# Fitting a helical minibinder to an ESAT-6-like protein

The target was an ESAT-6-like protein, from a family of small, helical bacterial proteins. Its site was a long, mostly helical surface, with a hydrophobic strip bordered by polar and charged side chains.

Target sequence: MAGDRIKLSPQELRTSSTKYTDGSQQVQDILQKLQAEQDTIQGNWEGSGFDSFNDQFTALKPKVTEFAELLDQINKQLNEVANIVEETDQNISSAIGRGL

Starting binder, 77 residues: LEEVERLLAESEAESDREERGRRWQRALSHFWRVLNVMERPARRQRRRLSSAIPAARRAKSSGGAAVQAVLAAFVNQ

The two are predicted to dock like this:
Amino acid sequence: MAGDRIKLSPQELRTSSTKYTDGSQQVQDILQKLQAEQDTIQGNWEGSGFDSFNDQFTALKPKVTEFAELLDQINKQLNEVANIVEETDQNISSAIGRGL
Amino acid sequence: LEEVERLLAESEAESDREERGRRWQRALSHFWRVLNVMERPARRQRRRLSSAIPAARRAKSSGGAAVQAVLAAFVNQ
């Protein structure tokens, strides 16, 4: 859609940013559910094959944390972009006001 | 992430211990795969925004059209 470029608005940027915080929360919620399920399964005794996935899950925890932080950083960046756009519009309005 | 949540719900609903463990393992493996798929585009977006924000701040004194042009170039790539 080559001709469908959309001018960036603060509202669209901030709406877009909420998807990143929603995603950050979603991956952390999934991790918490996986942890609770692991606790349930381990508490009921399991075979030796389970140990390999325990190691994989332990390695997953910092990966989820890093990814959630990455998404939260993108959210902050998009809000900063929205702020820059708003400040530019405000500066134009202030320049007009100073000419009064 | 919907598929990971579905697989995990199937594990939580399973009463057979061995099958519950297998369903948990599937959910874990799929979550790992989904995170790997999502990580690269997300890191690219962060890098694009990290470059775009300083450029937009420098363009701010040149007016809103300059800011929009800088941001559009980074966001739409």
């Amino acid at each position: 859609m080559a001709g469908d470029r959309i001018k960036l608005s603060p509202q669209e940027l901030r709406t877009s940013s909420t998807k990143y915080t929603d995603g950050s929360q979603q991956v952390q919620d999934i991790l918490q559910k996986l942890q609770a399920e692991q606790d349930t399964i381990q508490g009921n005794w399991e075979g030796s094959g389970f140990d390999s996935f325990n190691d994989q899950f332990t390695a997953l925890k910092p990966k989820v944390t890093e990814f959630a932080e990455l998404l939260d950083q993108i959210n902050k960046q998009l809000n900063e972009v929205a702020n820059i756009v708003e400040e530019t519009d405000q500066n134009i309005s202030s320049a007009i006001g100073r000419g009064l | 992430l919907e598929e990971v949540e579905r697989l995990l719900a199937e594990s939580e609903a399973e009463s057979d211990r061995e099958e519950r463990g297998r369903r948990w393992q599937r959910a874990l493996s799929h979550f790992w795969r989904v995170l790997n798929v999502m990580e690269r585009p997300a890191r690219r977006q962060r890098r694009r925004l990290s470059s775009a924000i300083p450029a937009a701040r420098r363009a701010k004194s040149s007016g809103g059209a300059a800011v929009q042009a800088v941001l559009a170039a980074f966001v739409n790539q």

All structures and binding effects described here were computed, and none were measured. Each variant was built on the best design so far, called the reference, and compared with it. Target residues are labelled as such; all others belong to the binder.

## The binder's N-terminus and long second helix

The first variant carried p.Leu1Phe, p.Glu12Ser and p.Gly21Trp, and its predicted binding was reduced. Phe1 touched target Gln26, Val27 and Ile30, as leucine had, while Ser12 added a hydrogen bond to target Glu37. Trp21 reached target Ile41 and Phe50, but Trp24 lost that same phenylalanine. The new ring may have competed for surface already in use.

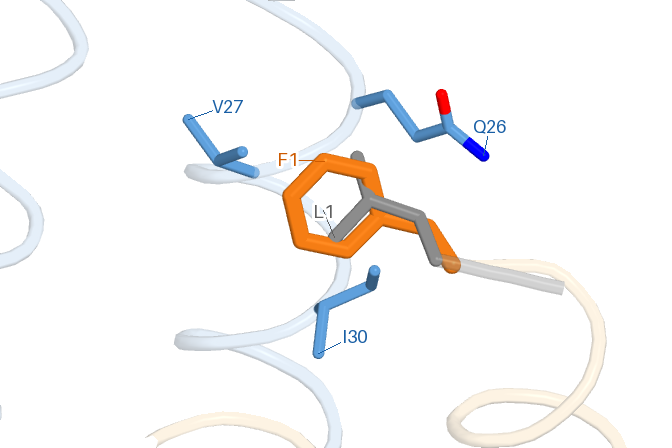
The p.Leu1Phe edit, with the old side chain gray, the new one orange, and target Gln26, Val27 and Ile30 blue. Only one of the repeated predictions is pictured each time, with dashes for its possible hydrogen bonds; a bond that most other predictions lack is treated as absent in the text.

Combining p.Leu1Tyr, p.Ala56Leu and p.Arg57Tyr gave a variant that was inferior by the score. Tyr1 kept leucine's partners, and Leu56 added target Val81. Tyr57 replaced a salt bridge to target Glu80 with a hydrogen bond and packing. Leu8 and Ser11 stopped packing against target Glu37, so losses elsewhere may have outweighed the local gains.

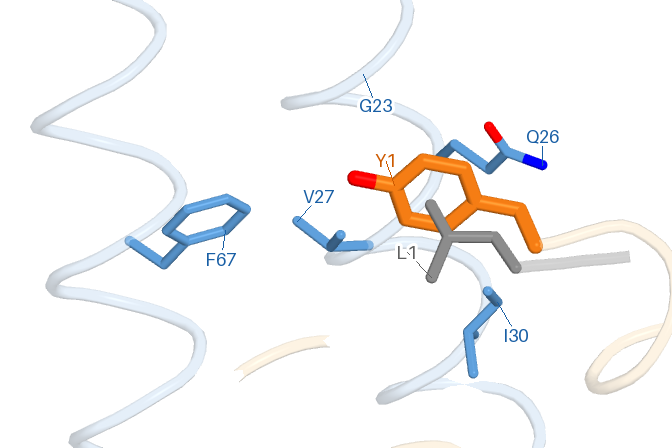
The p.Leu1Tyr edit beside target Gln26, Val27, Ile30 and Phe67.

With p.Arg17Gln and p.Trp32Gln, predicted binding was essentially unchanged. Gln17 lost arginine's hydrogen bond to the backbone of target Asn44. Gln32 kept target Leu60 but gave up target Ala59 and Lys63, and that lysine also lost its polar links to binder Asn36 and Glu39. These contacts apparently contributed little, though the edits were not kept.

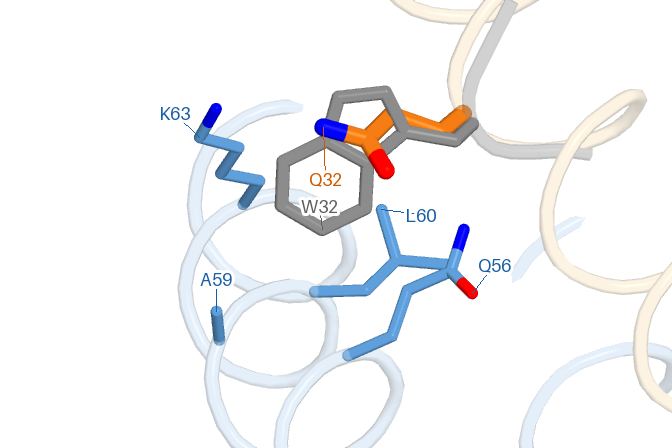
The p.Trp32Gln edit with target Gln56, Ala59, Leu60 and Lys63.

The variant with p.Trp24Phe, p.Leu49Ile and p.Arg57Lys was about level with the reference by the score. Lacking the indole NH, Phe24 lost the hydrogen bond to the backbone of target Leu34. It also lost target Phe50 and Phe57 but retained its other packing. Ile49 still met target Gln77 and Leu78, and Lys57 preserved the salt bridge, so these conservative edits probably kept enough of the original chemistry.

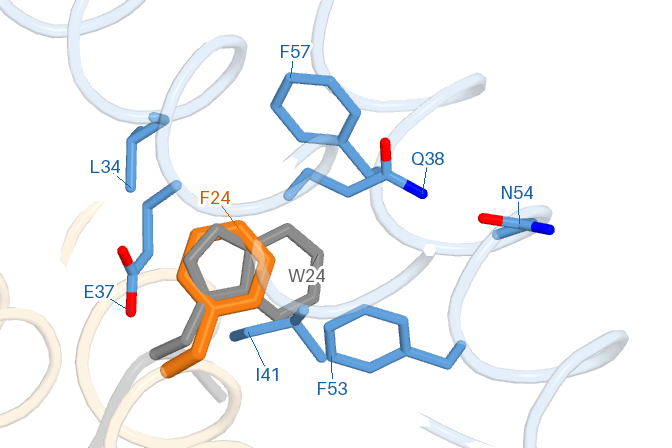
The p.Trp24Phe edit among target Leu34, Glu37, Gln38, Ile41, Phe53 and Phe57.

Together, p.Gln25Ile, p.Ile53Tyr and p.Asn76Tyr reduced predicted binding. Ile25 stayed against target Phe53, and Tyr76 gained target Ile6 and Leu8. Tyr53, however, left target Gln77 and Val81 for target Ile84, and neighbouring Arg57 lost its salt bridge. The ring may have fitted poorly where compact isoleucine had sat, although it was not tested alone.

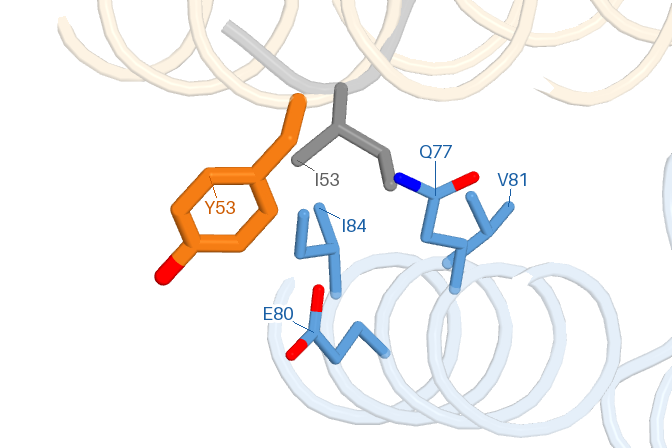
The p.Ile53Tyr edit near target Gln77, Glu80, Val81 and Ile84.

The pair p.Leu28Ile and p.Arg46Glu left predicted binding about the same. Ile28 kept only target Phe57 from leucine's four partners and added target Leu34. Glu46 still lay along target Leu70, Gln73 and Ile74, and gained a hydrogen bond to target Gln77 as Ser50 lost one. Position 46 did not seem to need a positive charge.

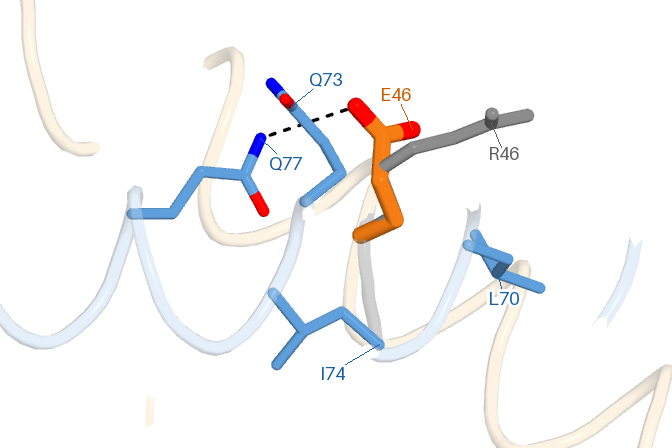
The p.Arg46Glu edit alongside target Leu70, Gln73, Ile74 and Gln77.

## Target Glu37 and the neighbouring aromatic patch

A variant carrying p.Ser11Tyr, p.Arg20Leu and p.Ala56Glu was far inferior by the score. Its binding arrangement could not be modelled reliably, so there were no new contacts to interpret. In the reference, Ser11 hydrogen-bonded to target Glu37, Arg20 formed a salt bridge with it, and Ala56 touched target Ile84. Removing two partners of that carboxylate, or placing an acid against a hydrophobic residue, could have been costly.

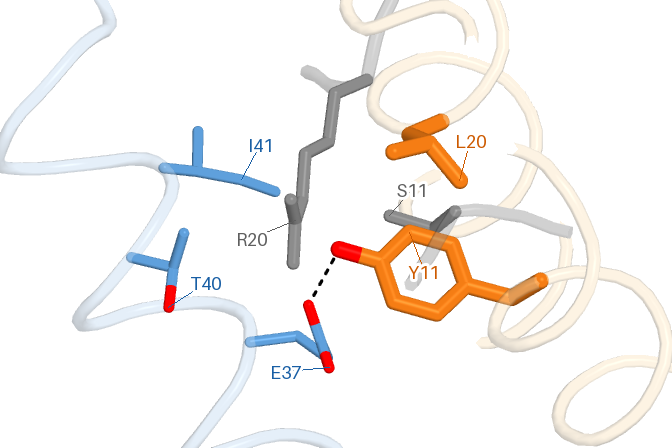
The p.Ser11Tyr and p.Arg20Leu edits with target Glu37, Thr40 and Ile41.

After p.Leu28Lys and p.Arg57Asn, predicted binding was effectively unchanged, and the starting design remained the reference. Lys28 lost target Phe53 and Leu60, but kept target Phe57 and hydrogen-bonded to target Gln56, as suits a long carbon chain with a polar tip. Asn57 retained target Ile84 without the salt bridge, suggesting that this bridge was dispensable.

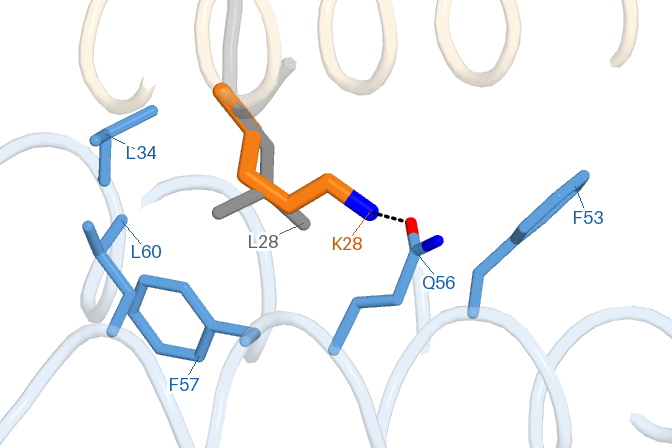
The p.Leu28Lys edit among target Leu34, Phe53, Gln56, Phe57 and Leu60.

Introducing p.Gln25His and p.Ala72Arg improved predicted binding, and both edits entered the reference. His25 kept glutamine's contact with target Phe53 and added a hydrogen bond to target Gln56. Arg72, like alanine before it, only grazed the target's N-terminal segment. Histidine, which offers both a flat ring and polar nitrogens, was the likelier contributor, but the edits were not separated.

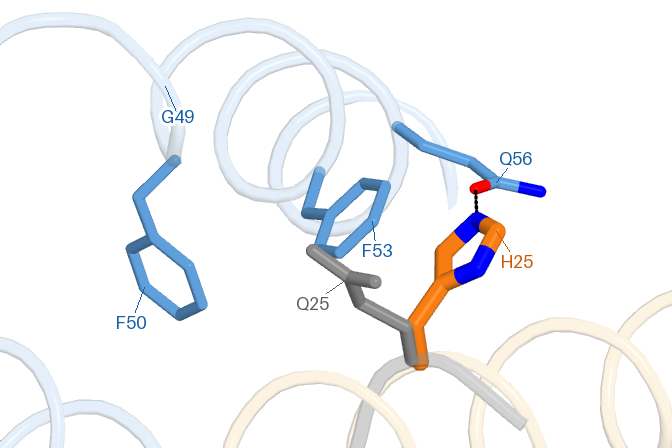
The p.Gln25His edit beside target Phe50, Phe53 and Gln56.

## The central hydrophobic strip and the target's N-terminal loop

With p.His25Lys, p.Phe31Ile and p.Arg72Glu, predicted binding was greatly reduced. Phe31 had spanned target Val27, Ile30, Leu34, Leu60 and Val64, whereas Ile31 reached only target Leu60. Lys25 gained target Trp45 but lost histidine's hydrogen bond, and Glu72 settled against target Ile6. An underfilled pocket at position 31 was the most plausible cause, though the other edits may have contributed.

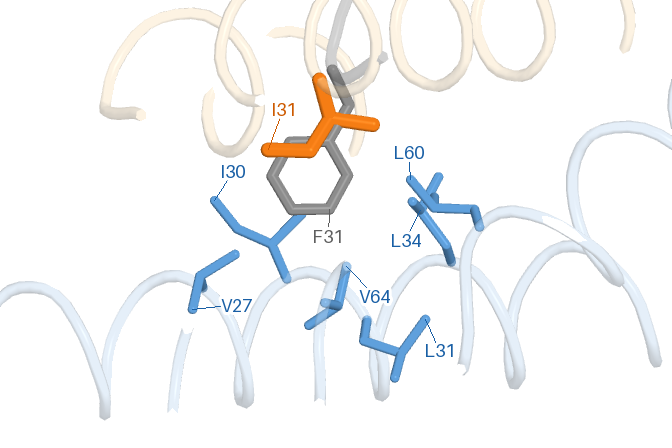
The p.Phe31Ile edit amid target Val27, Ile30, Leu34, Leu60 and Val64.

Pairing p.Trp24Phe with p.Arg46Asp produced a variant comparable to the reference by the score, and it was set aside. Phe24 shed the same contacts as before. Asp46 kept target Leu70 and Ile74 and hydrogen-bonded to target Gln73 and Gln77. Again, a smaller aromatic at 24 and an acid at 46 appeared tolerable.

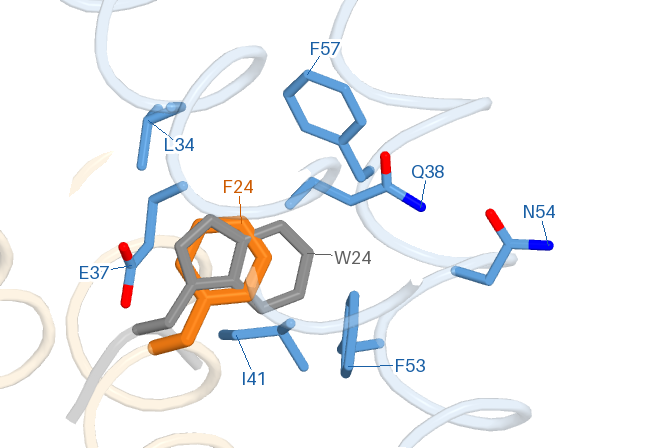
The p.Trp24Phe edit facing target Leu34, Ile41, Phe53 and Phe57.

The edits p.Arg17Val and p.Gln68Met made no clear difference to predicted binding and were not retained. Val17 added target Ile41, while Met68 kept target Leu8 but lost target Lys7. Hydrogen bonds to the backbones of target Asn44 and Leu8 both disappeared. They may have been worth little because water could replace them.

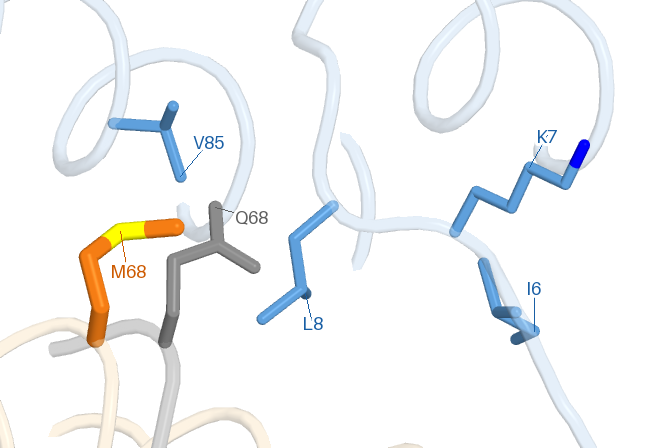
The p.Gln68Met edit near target Ile6, Lys7, Leu8 and Val85.

The variant with p.Phe31Ser and p.Leu35Trp was far inferior by the score. Small, polar Ser31 hardly reached the pocket that phenylalanine had filled. Trp35 gained a hydrogen bond to the backbone of target Lys63 but lost target Val64, and His25 lost its bond to target Gln56. Both replacements of Phe31 had thus accompanied large setbacks, pointing to an anchor that nearby bulk could not replace.

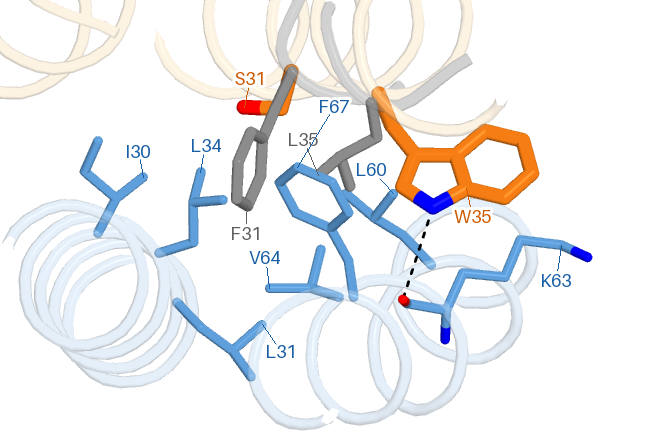
The p.Phe31Ser and p.Leu35Trp edits with target Leu34, Leu60, Lys63, Val64 and Phe67.

## The flanks and ends of the interface

Combining p.Ala42Tyr, p.Ser50Leu and p.Arg72Leu left predicted binding roughly unchanged, so the reference stood. Alanine had touched only target Leu70, whereas Tyr42 also reached target Tyr20, Phe67, Leu71 and Ile74. Leu72 met target Ile6. Leu50 rested against target Gln77, which lost its hydrogen bonds to Ser50 and the Arg46 backbone. Those losses may have cancelled the added packing.

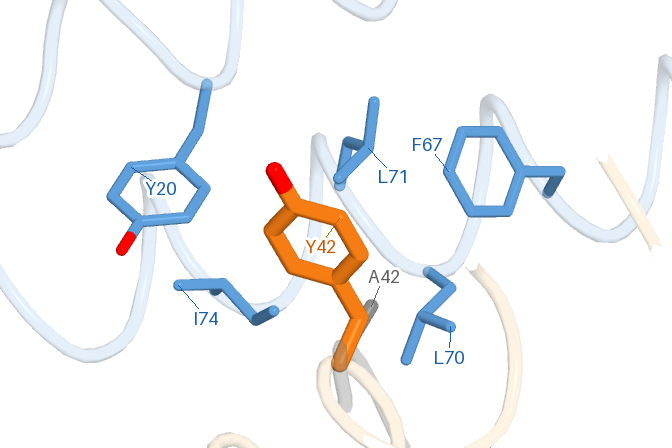
The p.Ala42Tyr edit among target Tyr20, Phe67, Leu70, Leu71 and Ile74.

A variant with p.Leu28Met, p.Ser29Leu and p.Lys60Gln was superior by the score and became the reference. Met28 kept target Gln56, Phe57 and Leu60, and position 29 only brushed target Gln56 before and after. Gln60 exchanged a salt bridge with target Glu87 for hydrogen bonds to that residue and to the backbone of target Ile84. Those bonds, methionine's flexibility or leucine's greater helix propensity could each have helped; the contacts did not settle which.

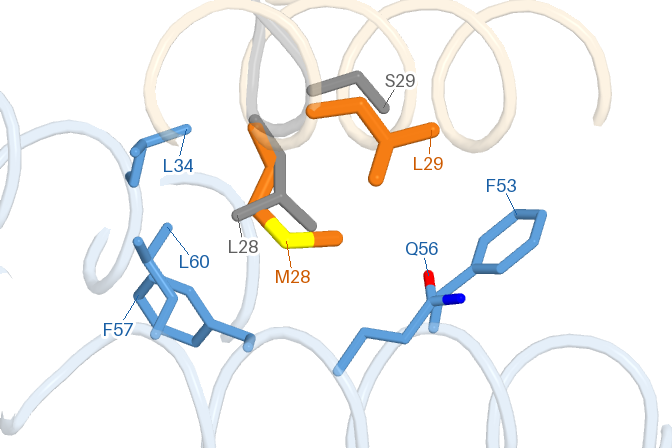
The p.Leu28Met and p.Ser29Leu edits beside target Phe53, Gln56, Phe57 and Leu60.

Adding p.Leu1Arg, p.Ala27Thr and p.Gln45Met reduced predicted binding. Thr27 packed against target Leu34, and Met45 kept glutamine's contact with target Ile74. Arg1 found no stable partner, while Glu5 lost target Ile30 and Leu8 lost target Lys33 and Leu34. Replacing leucine with a charged residue may have loosened the start of the first helix.

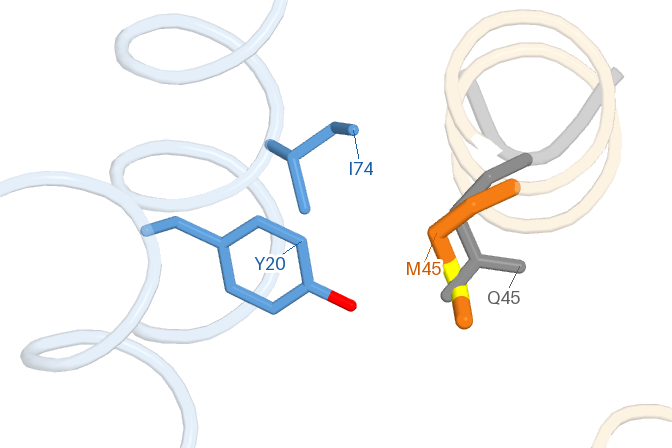
The p.Gln45Met edit with target Tyr20 and Ile74.

## The whole interface

The best design overall carried p.Gln25His, p.Leu28Met, p.Ser29Leu, p.Lys60Gln and p.Ala72Arg. It was superior to the start by the score, and its interface was confidently predicted.

Final binder: LEEVERLLAESEAESDREERGRRWHRAMLHFWRVLNVMERPARRQRRRLSSAIPAARRAQSSGGAAVQAVLRAFVNQ

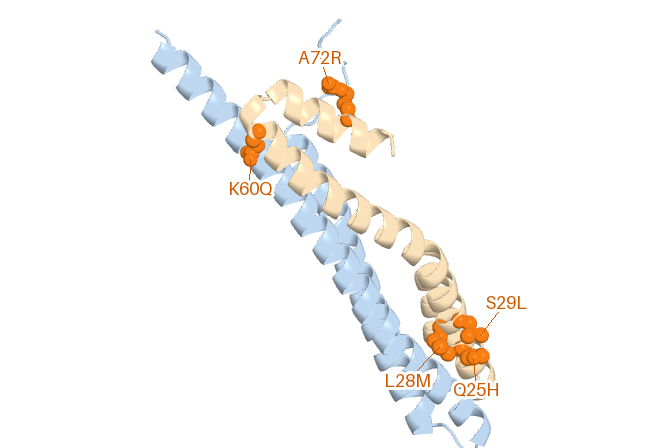
The final complex, with the target pale blue, the binder pale orange and side chains that differ from the start as orange spheres.

The predictions favored a long helix that covered the target's hydrophobic strip and supplied polar partners along its edges. Since edits always came in groups, preferences at single positions remained inferences. The clearest was for Phe31 in the pocket lined by target Val27, Ile30, Leu34 and Val64. Tryptophan or phenylalanine served at 24, compact isoleucine seemed to suit 53, and Leu1 was favored over aromatic or charged replacements. Ser11 and Arg20 appeared worth keeping as partners for target Glu37.

Predicted gains came with hydrogen-bonding side chains at 25 and 60, histidine and glutamine respectively, while positions 17, 28, 32, 46 and 68 tolerated changes in chemistry. The predictions argued against shrinking Phe31, stripping target Glu37 of its partners, enlarging or charging Ala56, and adding bulky rings merely to make more contacts.